# A minibinder for THEP1, side chain by side chain

The target is the nucleoside-triphosphatase THEP1 from Thermoplasma acidophilum.

Target sequence: MIPLAIKIGITGPVGSIKSEALQKIIDMLKNDNLNVQGVLVSKVTNNGKLTGYTIEDIESKRKAQFCFDNFVSRVKIDKLGVDTKILEEILIPSLQKARETADVIVIDEIGKLENTTKKVHAEIEETLKCGKPLIVTLHKRSRNPVLQEIKSLEGVRVFDITPINKNILPFKVMHVLKGEE

Starting binder: HLSPEAQAELDRKRAEEFERLFAKHGKKSGVSEEDIAEFKRDFLAADAAEDMDEVFYKWKNGKDGKKMMKFFFDFFEELDEAYFKLLEEAKQ

Predicted structure:
Amino acid sequence: MIPLAIKIGITGPVGSIKSEALQKIIDMLKNDNLNVQGVLVSKVTNNGKLTGYTIEDIESKRKAQFCFDNFVSRVKIDKLGVDTKILEEILIPSLQKARETADVIVIDEIGKLENTTKKVHAEIEETLKCGKPLIVTLHKRSRNPVLQEIKSLEGVRVFDITPINKNILPFKVMHVLKGEE
Amino acid sequence: HLSPEAQAELDRKRAEEFERLFAKHGKKSGVSEEDIAEFKRDFLAADAAEDMDEVFYKWKNGKDGKKMMKFFFDFFEELDEAYFKLLEEAKQ
Repeated sequence: MIPLAIKIGITGPVGSIKSEALQKIIDMLKNDNLNVQGVLVSKVTNNGKLTGYTIEDIESKRKAQFCFDNFVSRVKIDKLGVDTKILEEILIPSLQKARETADVIVIDEIGKLENTTKKVHAEIEETLKCGKPLIVTLHKRSRNPVLQEIKSLEGVRVFDITPINKNILPFKVMHVLKGEE
Repeated sequence: HLSPEAQAELDRKRAEEFERLFAKHGKKSGVSEEDIAEFKRDFLAADAAEDMDEVFYKWKNGKDGKKMMKFFFDFFEELDEAYFKLLEEAKQ
């Protein structure tokens, strides 16, 4: 049983190590018959070049590209245009359902998503406050205001994944989530 | 990146810290010396293979599982910090 209000932040320098650790944790939670819900953001590359981002609902596997190299938008992630209709159509119902039915909620990465639209921001803020166990991932940046917001949450534990601890950290996260210390 | 000489010195210092911290936390653990030595062999083999699952659950589910998990996480947390500090020192 996972205690309510446990919130875990996972920071790391570069994508693959952090993504692999998060997936390991999700797999371990599912193996314990826990309902894991939320959203995953992944890069889209073409010929080695960043061309967009996809968002995926963890439960349903519904997935769409929402950020594009050639899309004109006032909302941008990494200088790429965001189709806010696509983002909101997947993210908002996914987080609303997660607050209702999840045992653990995952937002990967919260830093790319939180300040895209007012609706997305509100849904994420509601999810941070909902009292369910939560795992969020962030880039490791000293001046990241989203990281500072996460660190200010009551009951939060922030872990920094490194090449040295990458094989151990998922087990530590599970240990903490289960109230085992 | 580090020169071959600097990397070799870093590796030597890390090996020394591993042994020191392993002994420190092993003594504090309340687990028998025989089990601590067996765990060390298991851990080093699993770390080299980059697959910790089997070792982790073997020891978590054993007779001293709670003590082993506390030892494991305390040791590794301090080792991770020590390794980072040694790398930073090697870079100057």

All structures and binding outcomes here are computed predictions, not measurements.

## Helices 3 and 4

Trial 1 makes F56->Y in binder helix 3, where the phenylalanine rests against target F171. Once it is introduced, predicted binding is neither tighter nor weaker, so the starting design remains the parent, the best design so far. Y56 still meets F171, which suggests that its hydroxyl adds little.

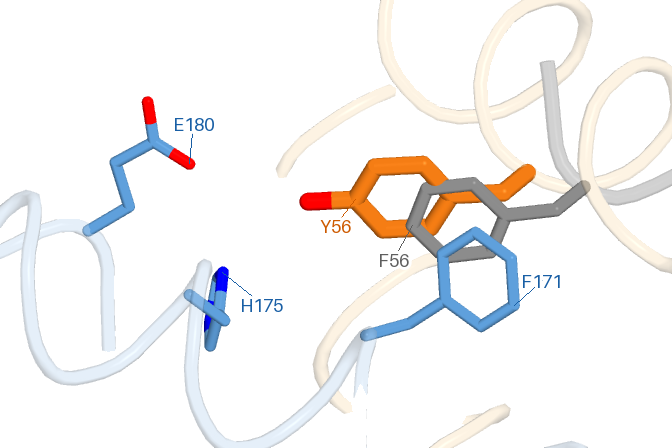
F56->Y, with the old side chain in gray, the new one in orange, and target F171, H175 and E180 in blue. The close-ups each come from a single predicted structure, whose polar contacts are dashed; the text counts only contacts that most of the models share.

Trial 2 makes F72->L + D80->N in helix 4. F72 touches target I168, and D80 hydrogen-bonds to target N165. Versus the parent, the pair is predicted to bind far better, and both mutations carry forward. L72 keeps its contact, while N80 bonds to target T162 instead. Binder F43 now reaches I168, and binder D47 bonds to target N167. A neutral amide may be easier to bury than a carboxylate, but neither mutation is tested alone.

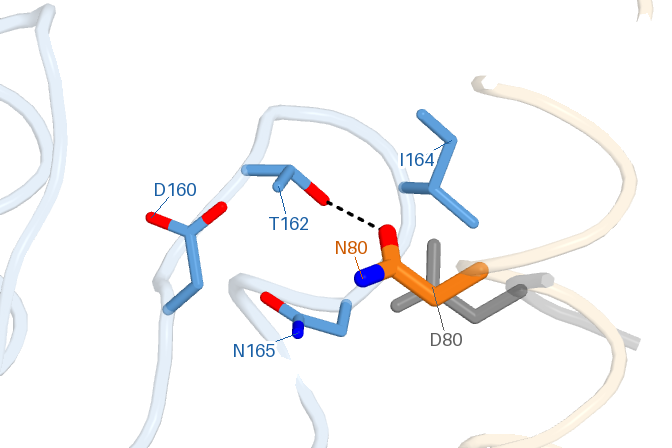
D80->N beside target D160, T162, I164 and N165.

## Around target residues 164 to 171

Trial 3 combines D47->L + L79->F. D47 in helix 2 bonds to target N167, and L79 lies against target I164. The variant is predicted to be on par with the parent and is set aside. L47 finds no stable partner, F79 stays on I164, and binder L72 leaves target I168. Either the hydrogen bond matters little or the larger ring offsets its loss.

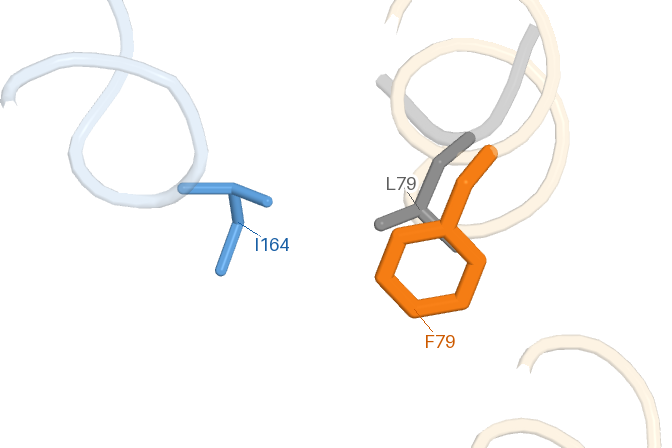
L79->F beside target I164.

Trial 4 tests E50->L + M52->I. E50, in a binder loop, forms a salt bridge with target K166, while M52 spans target I168 and F171. With these mutations, the design becomes a weaker binder in the model, and the parent stays. L50 has no lasting contact, I52 reaches only F171, and binder F43 and D47 lose their partners. Branched isoleucine may bridge the two hydrophobic residues less well than flexible methionine, although the loop mutation could also contribute.

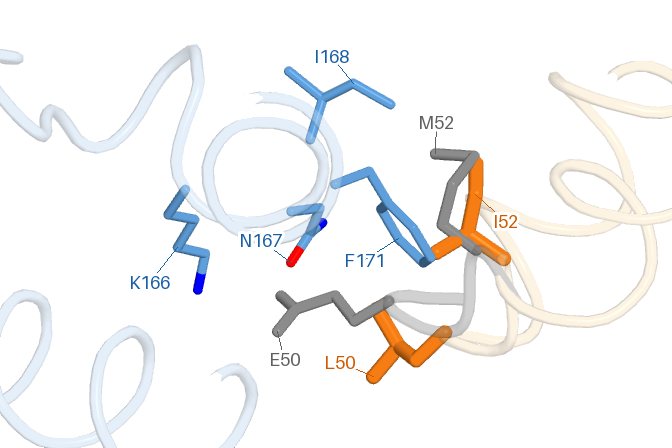
E50->L + M52->I with target K166, N167, I168 and F171.

## The hydrophobic face of the target helix

Trial 5 makes K60->H + F73->W. K60 pairs with target E180, and F73 sits among target I168, F171, K172 and H175. Versus the parent, the variant is expected to bind about equally well, and it is not kept. The binder shifts, placing H60 on F171 and W73 against target F159, I168, L169 and K172. New contacts from binder F56 and Y57 may balance those lost by F43, D47 and E50.

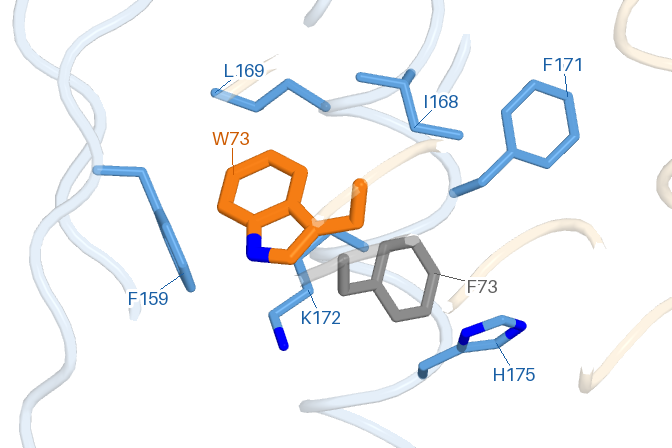
F73->W among target F159, I168, L169, F171, K172 and H175.

Trial 6 is the single mutation F76->I, at a helix 4 position touching target N165 and I168. The prediction is a tighter binder, which becomes the new parent. I76 keeps both partners, binder E77 gains a salt bridge with target K172, and binder N80 reaches target I164. The smaller side chain plausibly lets the helix settle more snugly.

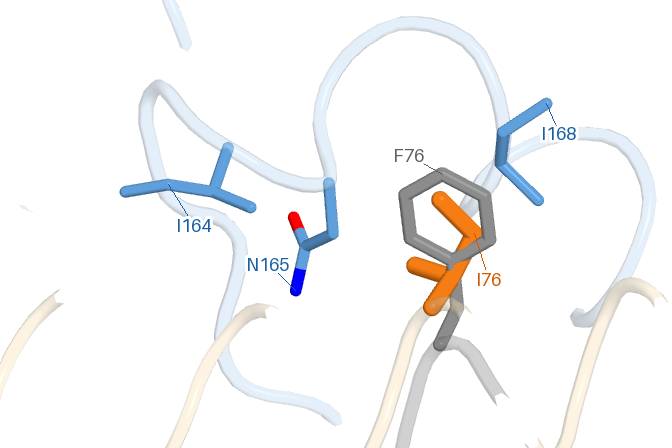
F76->I beside target I164, N165 and I168.

Trial 7 tries M52->F + I76->F. M52 contacts target I168 and F171, and I76 contacts target N165 and I168. Once both rings are introduced, modelled binding weakens, so neither is kept. F52 retains both partners, but F76 touches only I168, and binder F43, D47 and E50 lose contacts. Undoing trial 6 may be enough to explain this, leaving the effect of F52 uncertain.

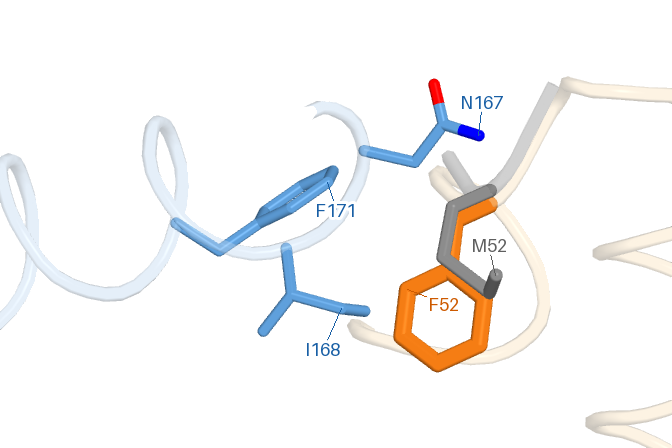
M52->F beside target N167, I168 and F171.

## Target F171 and the flanking contacts

Trial 8 pairs D47->E + F56->Y, changing residues that bond to target N167 and lean on target F171, respectively. Versus the parent, computed binding is about equal, and the parent stands. Both new residues keep those interactions, as might be expected from their similar chemistry. A few other contacts disappear at no evident cost, including the salt bridge from binder E77.

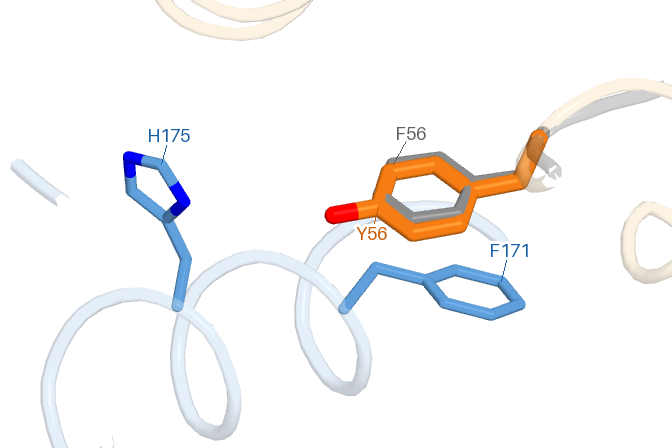
F56->Y with target F171 and H175.

Trial 9 makes E50->G + F56->Y, replacing the partner of target K166 and, again, the ring on target F171. This variant is predicted to match the parent and is not adopted. G50 only grazes target N167, while Y56 stays on F171. Binder N80 gains a bond to the backbone of target D160 but, like binder F84, leaves target I164. The salt bridge to K166 appears dispensable.

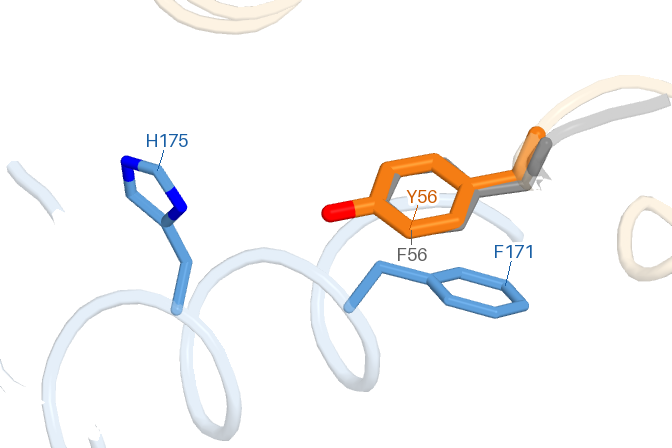
F56->Y near target F171 and H175.

Trial 10 tests F56->V + Y83->F, whose original rings touch target F171 and I164, respectively. With both in place, the binder is predicted to be neither tighter nor weaker, leaving the parent unchanged. Each replacement keeps its partner, though binder F43, D47 and M52 each lose a contact. Position 56 seems not to require an aromatic ring.

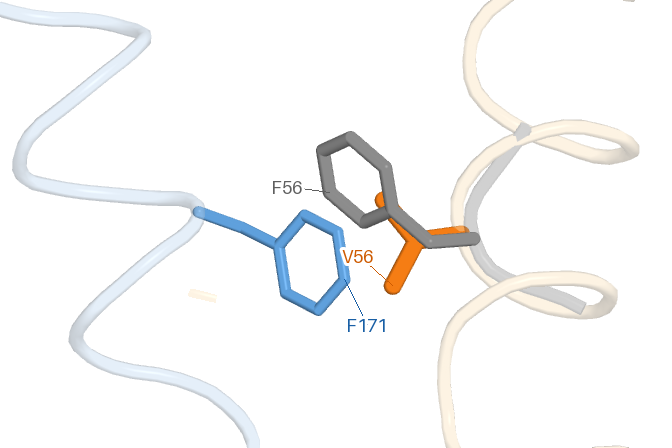
F56->V beside target F171.

## Along helix 4 and the segment from 47 to 56

Trial 11 combines E50->G + F84->I. E50 pairs with target K166, and F84 covers target T162 and I164. Versus the parent, this design is predicted to bind better, and both mutations carry forward. G50 just brushes target N167, and I84 lies against target D160 and T162. Binder R14 reaches I164, while binder N80 bonds to the D160 backbone and touches target N165. Because G50 brings no gain alongside Y56 in trial 9, the fit of I84 is the likelier cause, though it is not tested alone.

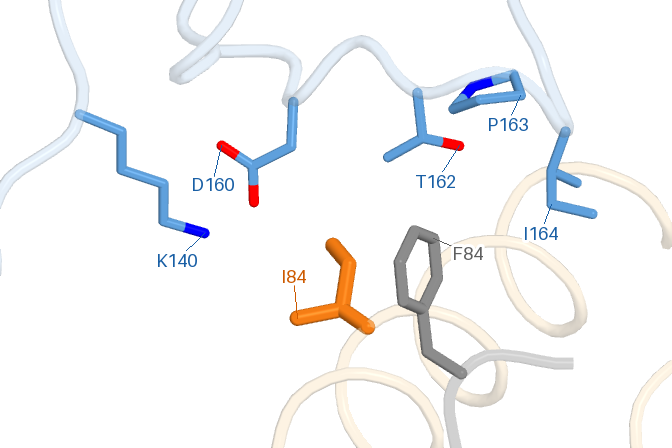
F84->I among target K140, D160, T162, P163 and I164.

Trial 12 makes F56->M + F73->D. Both phenylalanines touch target F171, and F73 also meets target I168, K172 and H175. The prediction is a far looser binder than the parent, and the variant is dropped. M56 still reaches F171. D73 keeps only K172, forming a salt bridge but sitting near the like charge of target E181, and binder Y57 and K60 lose their contacts. Since position 56 tolerates tyrosine and valine, the likelier problem is trading a large ring for a short, charged group on a hydrophobic surface.

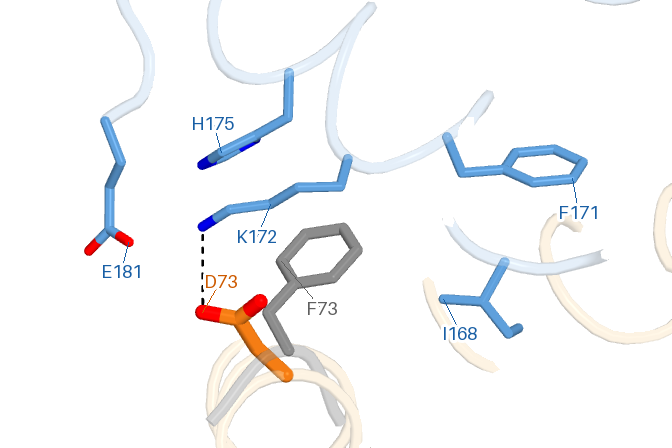
F73->D among target I168, F171, K172, H175 and E181.

Trial 13 tries M52->H + N80->Y. M52 bridges target I168 and F171, while N80 bonds to target T162 and the D160 backbone. Once these mutations are introduced, the binder becomes far weaker in the model, and the parent is retained. H52 touches target N167 and I168 but misses F171. Y80 bonds to D160 without preserving either original hydrogen bond, and binder R14 and F43 lose contacts. A polar residue at 52, excess bulk at 80, or both could be responsible.

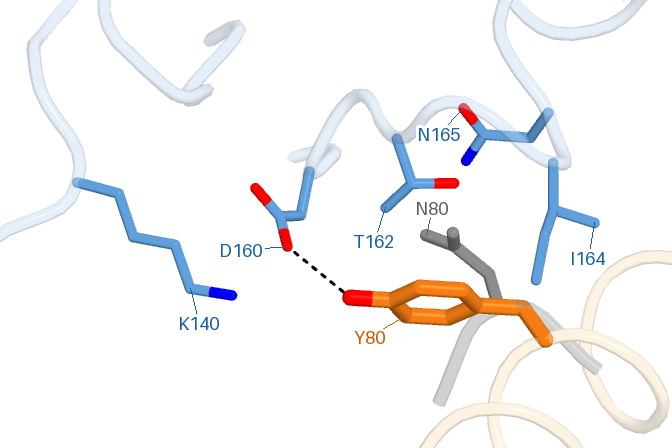
N80->Y among target K140, D160, T162, I164 and N165.

Trial 14 makes D47->T + G50->Q. D47 hydrogen-bonds to target N167, which G50 hardly reaches. Versus the parent, the pair is expected to bind about as well, and it is not kept. T47 only skims N167, while Q50 bonds to target K166, so one polar contact may be standing in for another.

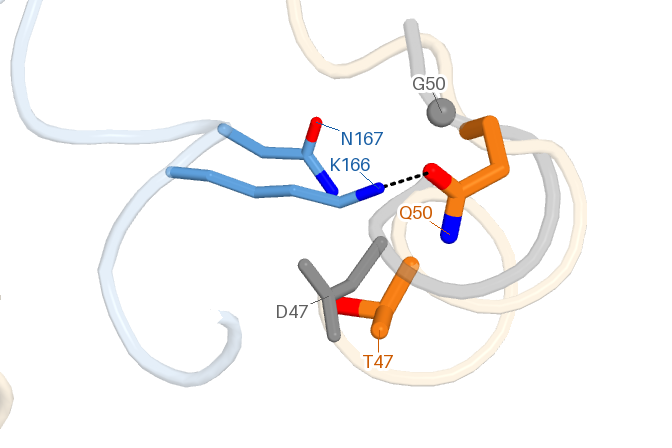
D47->T + G50->Q beside target K166 and N167.

## The whole interface

The best design comes from trial 11. It carries E50->G + F72->L + F76->I + D80->N + F84->I and is predicted to bind far better than the start, with a confidently modelled interface.

Final binder: HLSPEAQAELDRKRAEEFERLFAKHGKKSGVSEEDIAEFKRDFLAADAAGDMDEVFYKWKNGKDGKKMMKFLFDFIEELNEAYIKLLEEAKQ

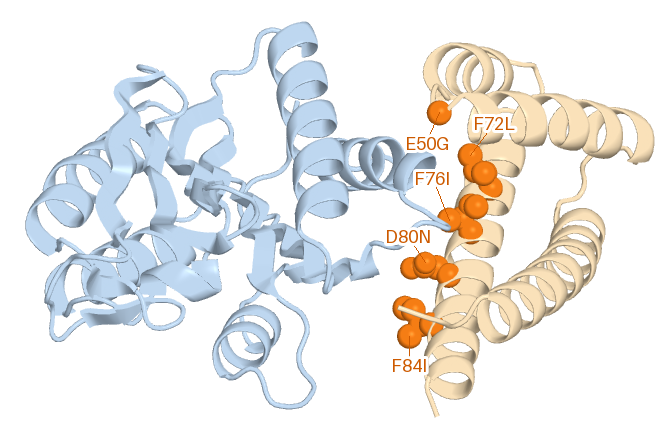
The final complex, with the target in pale blue, the binder in pale orange, and side chains that differ from the start as orange spheres.

The predictions favor hydrophobic cover for target I168 and F171, with a flexible methionine at binder position 52, a large aromatic at 73 and isoleucine rather than phenylalanine at 76. Along target D160 to N165, they favor designs with a small, neutral hydrogen-bonding residue at 80, here asparagine, flanked by packing from binder L79, Y83 and I84. Of these preferences, only that at 76 rests on a single mutation.

Other binder positions look more permissive. Position 56 accepts phenylalanine, tyrosine or valine, and the polar contacts at 47, 50 and 60 can be traded with little predicted change. The combinations to avoid are those that put a short acid at 73, crowd 76 or 80 with a ring, or leave 52 unable to span target I168 and F171.